The target is an S-adenosylmethionine decarboxylase related protein from Acidaminococcus.

Target sequence: MIGKGTQAALDMYRCAEDVVFDKEKIRDILEEAADRFSLKELALYATENDEGDDFCFVMLCTNGHLFLHVFPTYGYVEADIFTLESGANPEQVAVFLRQEFGPDQSKLTTLKRGDYGSIKDMKPQRKKMVKTMRRAKNAGAKLKKFMTWKNTKE

Starting binder sequence: MDEEERRIRAAIRELERTDFDSPEEMAKAALDLYPKIKRALRRSNDDPERRWRLIQLLPELASVVTDLILEAAARAR

In silico complex, binder last:
């Protein structure tokens, strides 16, 4: 049973400088994501840069949310994408974000929130970031454009 | 213990119990917590167990935000 929706964690490394240093461009990217993927926006807020060079965006929607934590000097972006069952596919949103941010490498992990269980049912499958033949898969899997989370019990 | 970690956890629980008047207030509250977790993580590079505990707060906060959105959507109907 699929339940309430899907959550995806997207890590992007060495993103394009002209994007990660430009909060207005990032805002435009998030607004386009909402329009393109029918996310019904309620609010979009960004942290003010008051303690360093990193900042966050939160877009709240009636059918999901997007959270970004951006570290411009490292070109690193952490994204948390959640969509309700009737909303956009978070993997499609992640593909769009990858295209706009232009990272050299990214990782995508998906979690289905089907039974509305405890936090433990949502914990990432962390085995030092489960390794597969990601390089060979990425070379042959550029057509797929996604990192697939391997179901590994640790 | 880490008083900072306890304070962050308490704030997440308080967020979960809050009856927000608007999605704007909810977004502002969530934005207050995410940077605090990230700053604590940056100060934990030499303490792997603390770093792991703090990393787990990100999906926990995301779950709370999701639940609040769903609750608000239900009440709007």
């Amino acid at each position: 049973m699929i339940g309430k929706g899907t959550q995806a964690a997207l890590d992007m490394y060495r993103c394009a400088e002209d994007v990660v240093f430009d909060k207005e461009k990032i805002r435009d990217i998030l607004e386009e994501a909402a329009d393109r993927f029918s996310l019904k926006e309620l609010a979009l807020y960004a942290t003010e840069n008051d303690e360093g060079d990193d900042f966050c965006f939160v877009m709240l929607c009636t059918n999901g949310h997007l959270f970004l934590h951006v570290f411009p000097t490292y070109g690193y972006v952490e994204a948390d994408i959640f969509t309700l069952e009737s909303g956009a596919n978070p993997e499609q949103v992640a593909v769009f974000l990858r295209q706009e941010f232009g990272p050299d490498q990214s990782k995508l992990t998906t979690l289905k929130r089907g039974d509305y269980g405890s936090i433990k049912d949502m914990k990432p499958q962390r085995k030092k970031m489960v390794k597969t033949m990601r390089r060979a898969k990425n070379a042959g899997a550029k057509l797929k454009k996604f990192m697939t989370w391997k179901n590994t019990k640790e | 213990m880490d008083e900072e970690e306890r304070r962050i956890r308490a704030a997440i629980r308080e967020l979960e119990r809050t009856d927000f008047d608007s999605p704007e207030e909810m977004a502002k509250a969530a934005l207050d917590l995410y940077p605090k977790i990230k700053r604590a993580l940056r100060r934990s590079n030499d303490d792997p167990e603390r770093r792991w505990r703090l990393i787990q707060l990100l999906p926990e906060l995301a779950s709370v935000v999701t639940d609040l959105i769903l609750e608000a959507a239900a009440r709007a109907r």

All structures and outcomes here are computed by a model rather than measured, and real binding may differ.

## Variant 1

Would isoleucine in place of the binder's Lys28 disrupt binding?

Prediction: No, binding looks undisturbed. Lys28, on the second helix, rests against the target's Tyr45. Isoleucine finds no lasting partner, and the binder adopts a different pose, so this lysine contact seems dispensable here. The starting design remains the reference, the best so far.

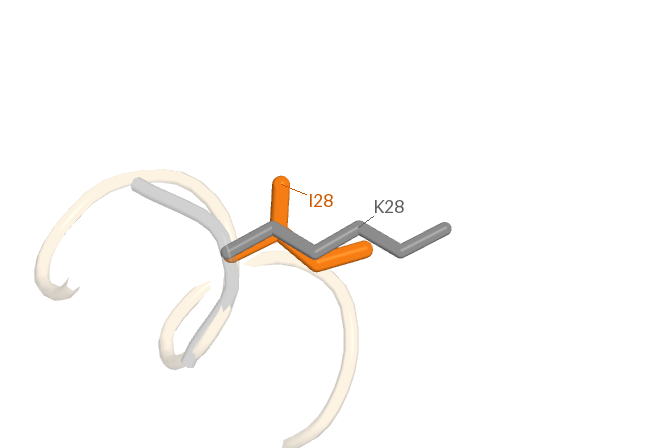
Isoleucine (orange) in place of Lys28 (gray), with target residues, blue in these close-ups, too distant to be drawn. Each close-up shows one of several predicted models, with close polar atoms joined by dashes; the discussion ignores those that don't recur across predictions.

## Variant 2

Could arginine in place of the binder's Gln56 weaken the interaction?

Prediction: Unlikely; it should stay similar. Neither side chain at this third-helix position holds on to the target, which may be why the added charge matters little. The pose shifts and Pro23 leaves the target's Leu42. The reference stands.

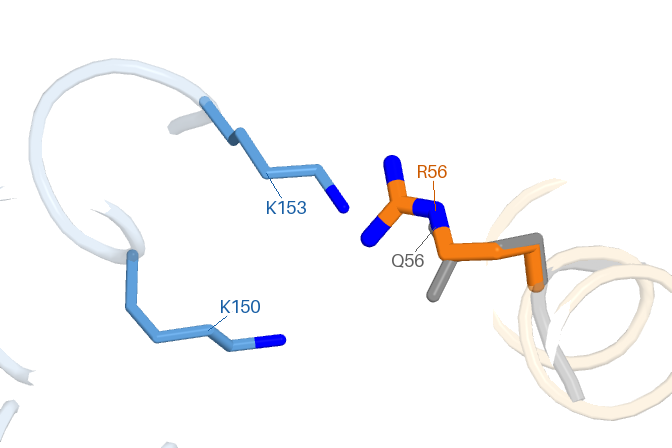
Arginine in place of Gln56, with the target's Lys150 and Lys153.

## Variant 3

Would arginine in place of Glu24, isoleucine in place of Leu31, phenylalanine in place of Arg42 and aspartate in place of Glu60 make the binder better?

Prediction: Probably not; it looks unchanged. Arg24 hydrogen bonds to the backbone of the target's Leu42, and Phe42 settles against the target's Phe71, which arginine only grazed. Ile31 keeps the target's Tyr45 and Val58 but gives up Thr47 and Cys56, while position 60 stays unengaged. Gains and losses may cancel, and none of the mutations is kept.

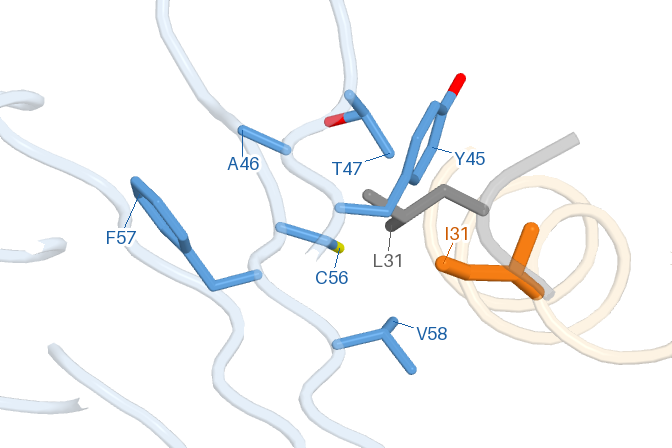
Isoleucine in place of Leu31, with target residues including Tyr45, Thr47, Cys56 and Val58.

## Variant 4

How does the variant with valine in place of the binder's Leu58 compare with the reference in affinity?

Prediction: It matches the reference closely. Leucine, on the third helix, only brushes the target's Glu78. In a different pose, valine lies against the target's Phe67, a reasonable nonpolar pairing that brings no evident advantage. Leucine stays.

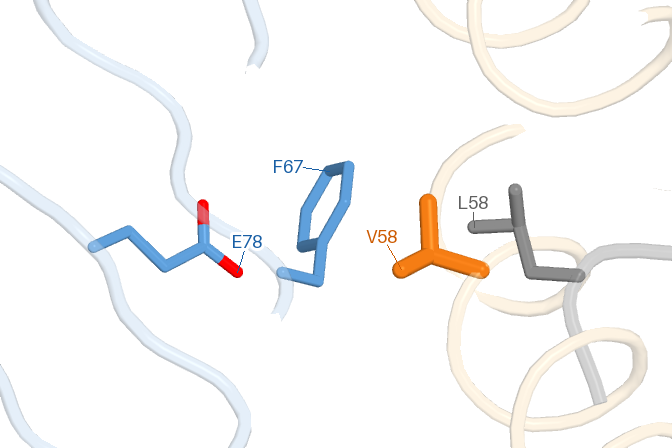
Valine in place of Leu58, with the target's Phe67 and Glu78.

## Variant 5

Is glutamine in place of the binder's Glu24 worth trying?

Prediction: Not for binding; no change is expected. Glutamate sits at the fringe of the target's Ala43 and Tyr45, so its charge may contribute little. The model cannot place this variant reliably, leaving its contacts unknown, and the reference is retained.

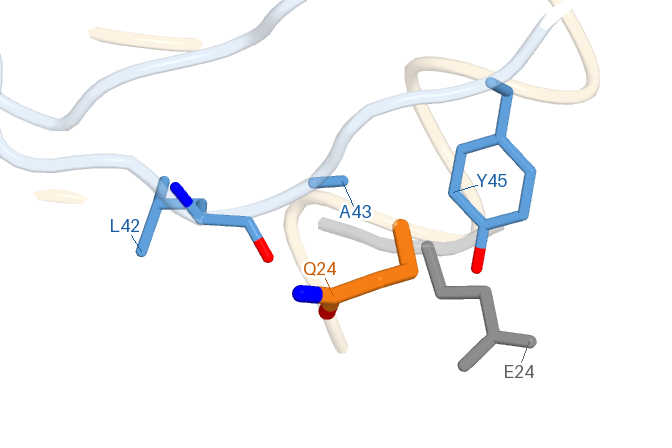
Glutamine in place of Glu24, laid onto the earlier pose beside the target's Leu42, Ala43 and Tyr45.

## Variant 6

Would tyrosine in place of the binder's Lys28 disrupt binding?

Prediction: No, it looks about the same. An aromatic ring could in principle stack on the target's Tyr45, where lysine rests, but the pose is too uncertain to show this. Lysine is kept.

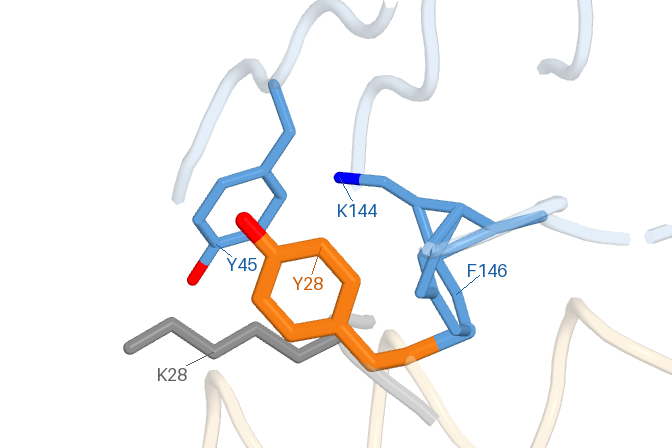
Tyrosine in place of Lys28, with the target's Tyr45, Lys144 and Phe146.

## Variant 7

Could arginine in place of Lys28, glutamine in place of Tyr34, lysine in place of Arg39 and serine in place of Glu60 weaken the binder's interaction with the target?

Prediction: Yes, they likely weaken it. In the reference, Lys28 meets the target's Tyr45 and Tyr34 meets its Phe67, while Arg39 and Glu60 have no regular partners. Losing the ring at position 34 is a plausible cause, but with four mutations and no dependable pose, none can be singled out. All are dropped.

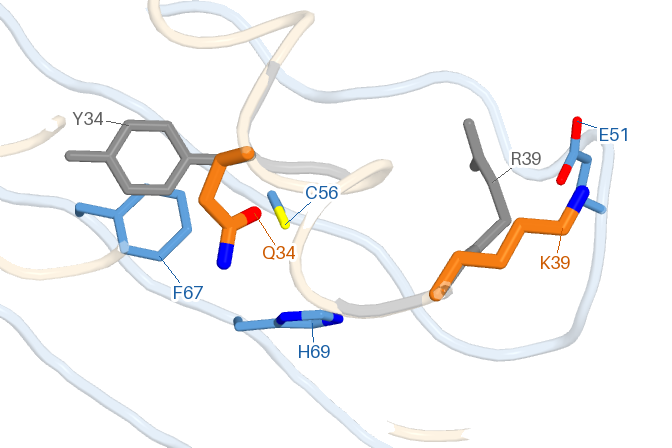
Glutamine in place of Tyr34 and lysine in place of Arg39, laid onto the earlier pose beside the target's Glu51, Cys56, Phe67 and His69.

## Variant 8

Would arginine in place of Leu70 make the binder better?

Prediction: Probably, yes. Leucine, late in the third helix, just reaches the target's Leu84. In a shifted pose, arginine skims that residue along with Met1 and Gly3. A charged side chain may suit this peripheral spot, though such light contacts do not explain the gain. This variant becomes the reference.

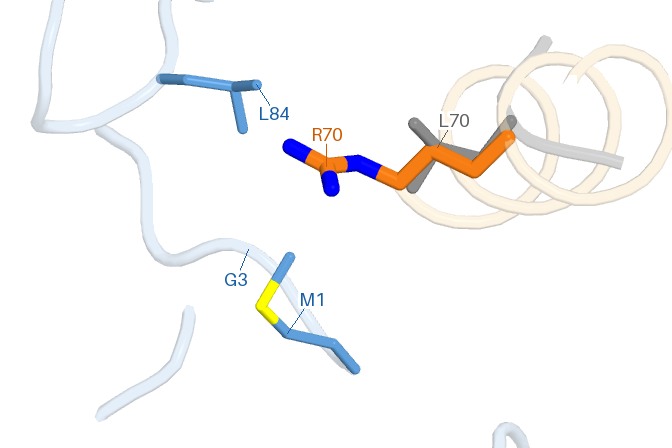
Arginine in place of Leu70, with the target's Met1, Gly3 and Leu84.

## Variant 9

How does the variant with alanine in place of the binder's Leu31 compare with the reference in affinity?

Prediction: It outperforms the reference by a wide margin. Leucine presses on the target's Tyr45, Ala46, Thr47, Cys56 and Val58, whereas alanine meets only Tyr45 and Val58. As the pose shifts, the binder's Tyr34 gains a hydrogen bond to the backbone of the target's Phe67, and Pro59 reaches the target's Gln7.

The smaller side chain probably lets the second helix seat better on the target's strands: a residue can touch many neighbors and still be in the way. Ala31 is carried forward.

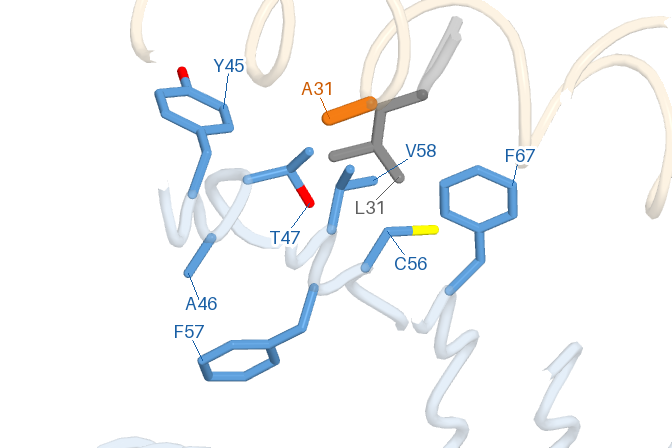
Alanine in place of Leu31, with target residues including Tyr45, Thr47, Cys56, Val58 and Phe67.

## Variant 10

Is lysine in place of the binder's Leu58 worth trying?

Prediction: Probably not; binding is expected to fall sharply. Leucine lightly touches the target's Gln7 and Asp80, but lysine forms no stable contact, even with that acid. The binder moves, bringing Thr66 onto the target's Phe82. Tyr34 loses its bond to the target's Phe67 backbone and its contact with Leu68, and Pro59 leaves Gln7. A long, charged side chain here seems to unsettle the surrounding interface, and it is discarded.

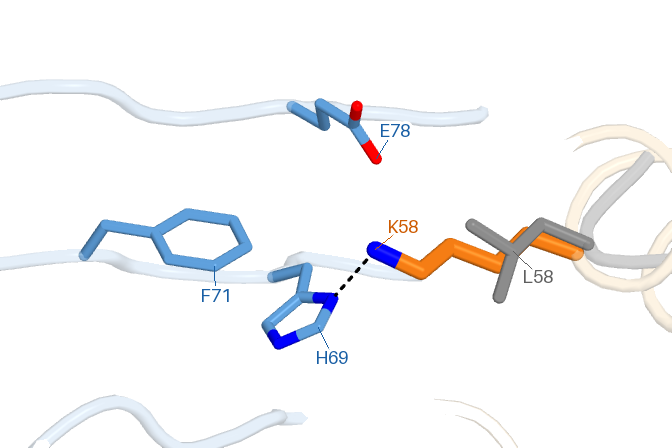
Lysine in place of Leu58, with the target's His69, Phe71 and Glu78.

## Variant 11

Would arginine in place of Asp21, valine in place of Glu24, tyrosine in place of Arg42 and histidine in place of Leu58 disrupt the binder's hold on the target?

Prediction: Yes, binding is badly disrupted. Positions 21 and 24 are marginal before and after. Tyr42 replaces a salt bridge to the target's Glu78 with a hydrogen bond and loses Phe71. His58 hydrogen bonds to the target's Gln7 and Asp80, but the binder's Tyr34 comes away from Phe67's backbone, Leu68 and His69. The new bonds apparently cannot repay these losses, though no single mutation can be blamed. The reference stays.

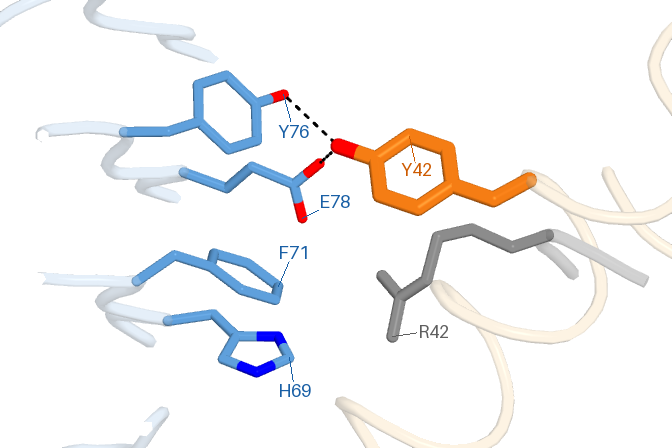
Tyrosine in place of Arg42, with the target's His69, Phe71, Tyr76 and Glu78.

## Variant 12

Could leucine in place of the binder's Pro59 weaken the interaction?

Prediction: Yes, it likely weakens it greatly. Proline, in the third helix, lies against the target's Gln7, and its backbone hydrogen bonds to Arg113. Leucine keeps that bond but leans on Arg113 instead of Gln7. Farther along, Ala62 and Val65 lose the target's Phe82 and Leu60, which pass to Thr66 and Ile69. Among these neighbors, the larger side chain may push the helix into a poorer fit. The reference keeps proline.

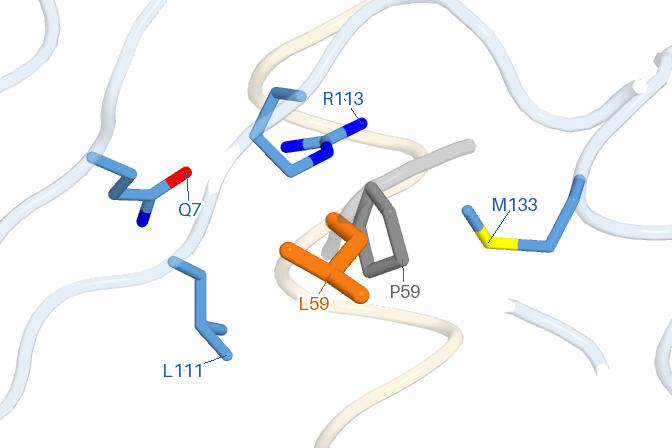
Leucine in place of Pro59, with the target's Gln7, Leu111, Arg113 and Met133.

## Variant 13

Would alanine in place of Arg9, phenylalanine in place of Pro23, arginine in place of Glu24 and serine in place of Ala62 make the binder better?

Prediction: Probably, yes. Position 9 stays off the target. Phe23 retains the target's Leu42 but not Trp149, and Arg24 lies along Tyr45, a firmer contact than glutamate made. Ser62 exchanges contact with the target's Phe82 for a hydrogen bond to His65.

The binder's Ala27 and Ala30 now meet the target's Val58, and Ala30 also meets Phe67. This snugger fit may outweigh the loss of Tyr34's bond to the target backbone, Lys38's salt bridge to Glu78 and Pro59's contact with Gln7. The four mutations share the credit and enter the reference together.

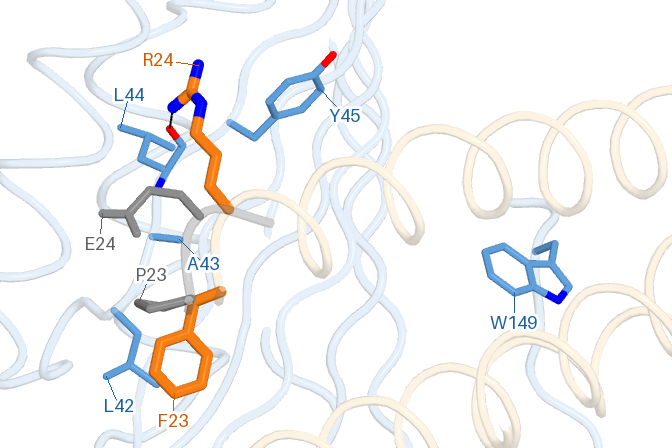
Phenylalanine in place of Pro23 and arginine in place of Glu24, with target residues including Leu42, Tyr45 and Trp149.

## Variant 14

How does the binder with phenylalanine in place of Tyr34, methionine in place of Leu57, glycine in place of Leu58 and lysine in place of Glu60 compare with the reference in affinity?

Prediction: The two are closely matched. Tyr34 touches the target's Phe67, Leu68 and Asp80 and hydrogen bonds to Asp80; phenylalanine keeps only Phe67. Positions 57 and 60 remain unengaged, and position 58 marginal. In the shifted pose, Trp52 reaches the target's Pro124, and Pro59 reaches Gln7 and Leu111, perhaps compensating. Nothing is carried forward.

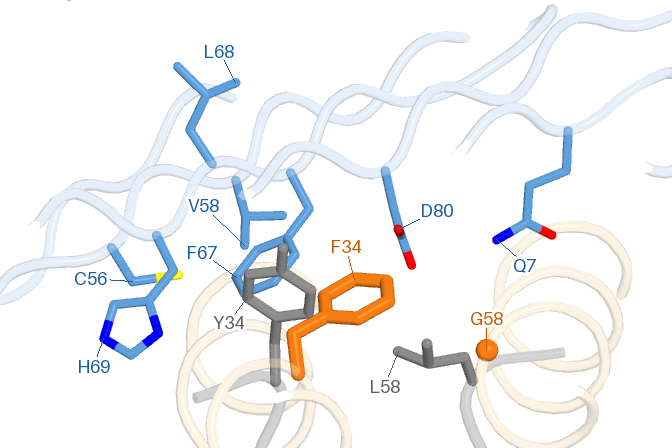
Phenylalanine in place of Tyr34 and glycine in place of Leu58, with target residues including Gln7, Phe67, Leu68 and Asp80.

## Variant 15

Is threonine in place of the binder's Lys38 worth trying?

Prediction: Probably not; binding is expected to fall. Lysine rests on the target's Glu78 and forms a salt bridge with Asp80. Threonine still touches Glu78 and hydrogen bonds to His69, but has no charge to offer. The binder's Arg42 also loses its salt bridge to Glu78. Arg39 newly pairs with the target's Asp54, and Ser63 with Arg113, yet in this setting the exchange appears unfavorable. The reference is unchanged.

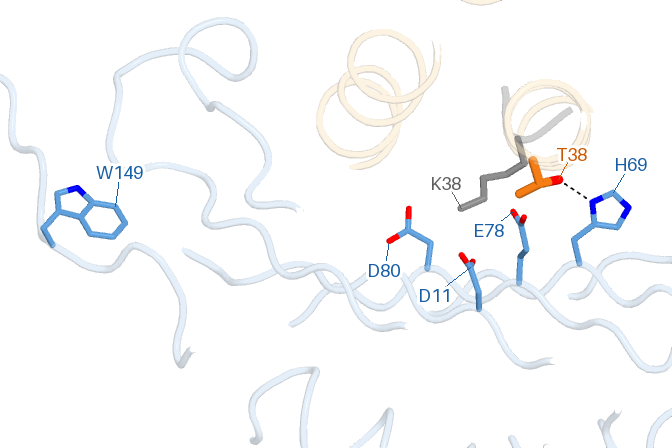
Threonine in place of Lys38, with target residues including His69, Glu78 and Asp80.

## Variant 16

Would phenylalanine in place of the binder's Tyr34, on its own, disrupt binding?

Prediction: Yes, binding is severely disrupted. The ring still lies against the target's Phe67, Leu68 and Asp80, and adds His69, but without a hydroxyl it cannot hydrogen bond to Asp80. That bond is probably valuable, and its loss may leave the acid poorly satisfied beside a nonpolar ring. The accompanying mutations in variant 14 presumably masked the cost. Tyrosine stays.

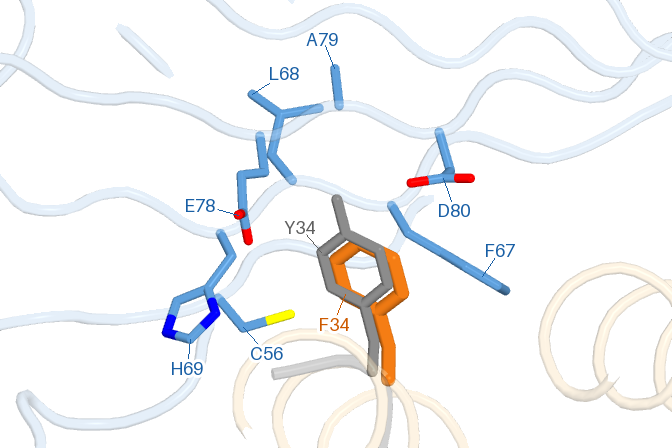
Phenylalanine in place of Tyr34, with target residues including Phe67, Leu68, His69 and Asp80.

## Variant 17

Could threonine in place of Lys38, arginine in place of Trp52, lysine in place of Ile55 and leucine in place of Pro59 weaken the binder's interaction with the target?

Prediction: Unlikely; they should strengthen it. Thr38 again trades the salt bridge with the target's Asp80 for a hydrogen bond to His69. Arg52 and Lys55 give up faint contacts around the target's Leu143. Leu59 now lies against the target's Gln7 and Leu111, whereas proline rested on Arg113. The binder's Arg39, Leu58 and Thr66 gain Asp54, Asp80 and Phe82 respectively, while Ala30 loses Phe67.

Thr38 and Leu59 each fared poorly alone, the latter in an earlier reference. Together with the other mutations, they may allow a pose that suits both. The whole set becomes the reference.

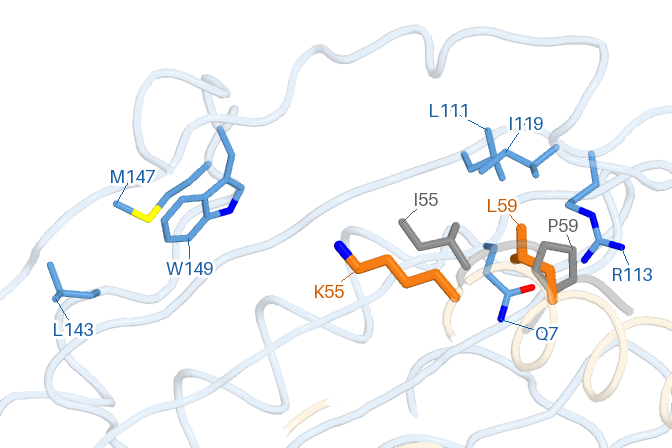
Leucine in place of Pro59 and lysine in place of Ile55, with target residues including Gln7, Leu111, Arg113 and Leu143.

## Variant 18

Would glutamate in place of Asp19 make the binder better?

Prediction: Probably not; it looks unchanged. This loop position has no consistent contact with the target in either form, and the mutation preserves its charge, so little effect is unsurprising. Aspartate remains.

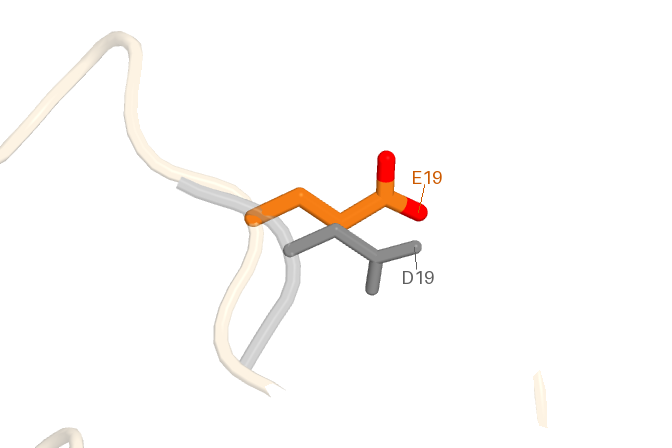
Glutamate in place of Asp19, with no target residue near enough to be drawn.

## Variant 19

How does the variant with glutamine in place of the binder's Ala31 compare with the reference in affinity?

Prediction: It falls far short. Alanine fits against the target's Tyr45 and Val58, while the glutamine variant cannot be positioned with any certainty. A longer, polar side chain probably crowds this largely nonpolar spot, consistent with alanine's advantage over leucine. Alanine is retained.

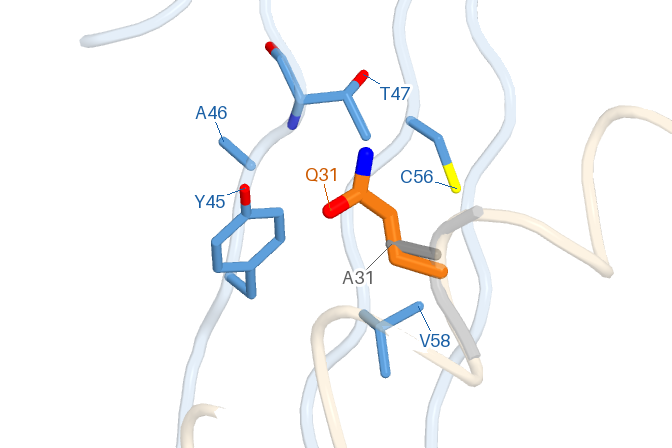
Glutamine in place of Ala31, laid onto the earlier pose beside target residues including Tyr45, Thr47, Cys56 and Val58.

## What the target asks of a binder

The best design is variant 17, which combines the mutations of variants 8, 9, 13 and 17. It is predicted to bind far better than the start, with a confidently modelled interface.

Final binder sequence: MDEEERRIAAAIRELERTDFDSFREMAKAAADLYPKITRALRRSNDDPERRRRLKQLLLELSSVVTDLIREAAARAR

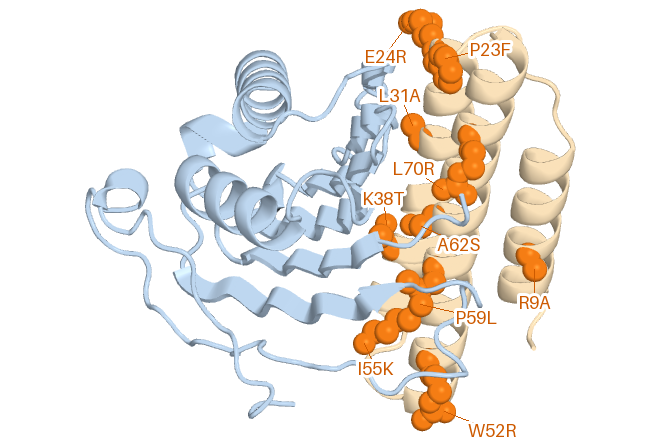
The final complex, with the target in pale blue, the binder in pale orange and side chains that differ from the start as orange spheres.

The predictions favor a binder whose second and third helices lie closely against the target's strands. The clearest preferences are for a small, nonpolar side chain at binder position 31, facing the target's Tyr45 and Val58, and for tyrosine at position 34, with its ring against Phe67 and His69 and its hydroxyl bonded to Asp80. Around these, the binder's Phe23, Met26, Ala27, Ala30, Leu61, Val65 and Ile69 cover the target's Leu42, Val58, Leu60 and Phe67, although their separate contributions are untested.

Polar partners complete the modelled interface: the binder's Thr38 with the target's His69, Arg39 with Asp54, and Ser62 with Gln7 and His65. Arg42 lies against the target's Phe71 and Tyr76, and arginine is preferred to leucine at binder position 70. Thr38 and Leu59 are favored only as part of their combination.

The predictions argue against bulk at binder position 31, lysine at position 58 and removing Tyr34's hydroxyl alone. They offer little reward for single mutations at positions 19, 28 or 56, and they suggest judging any new contact by what it does to the fit of the whole binder.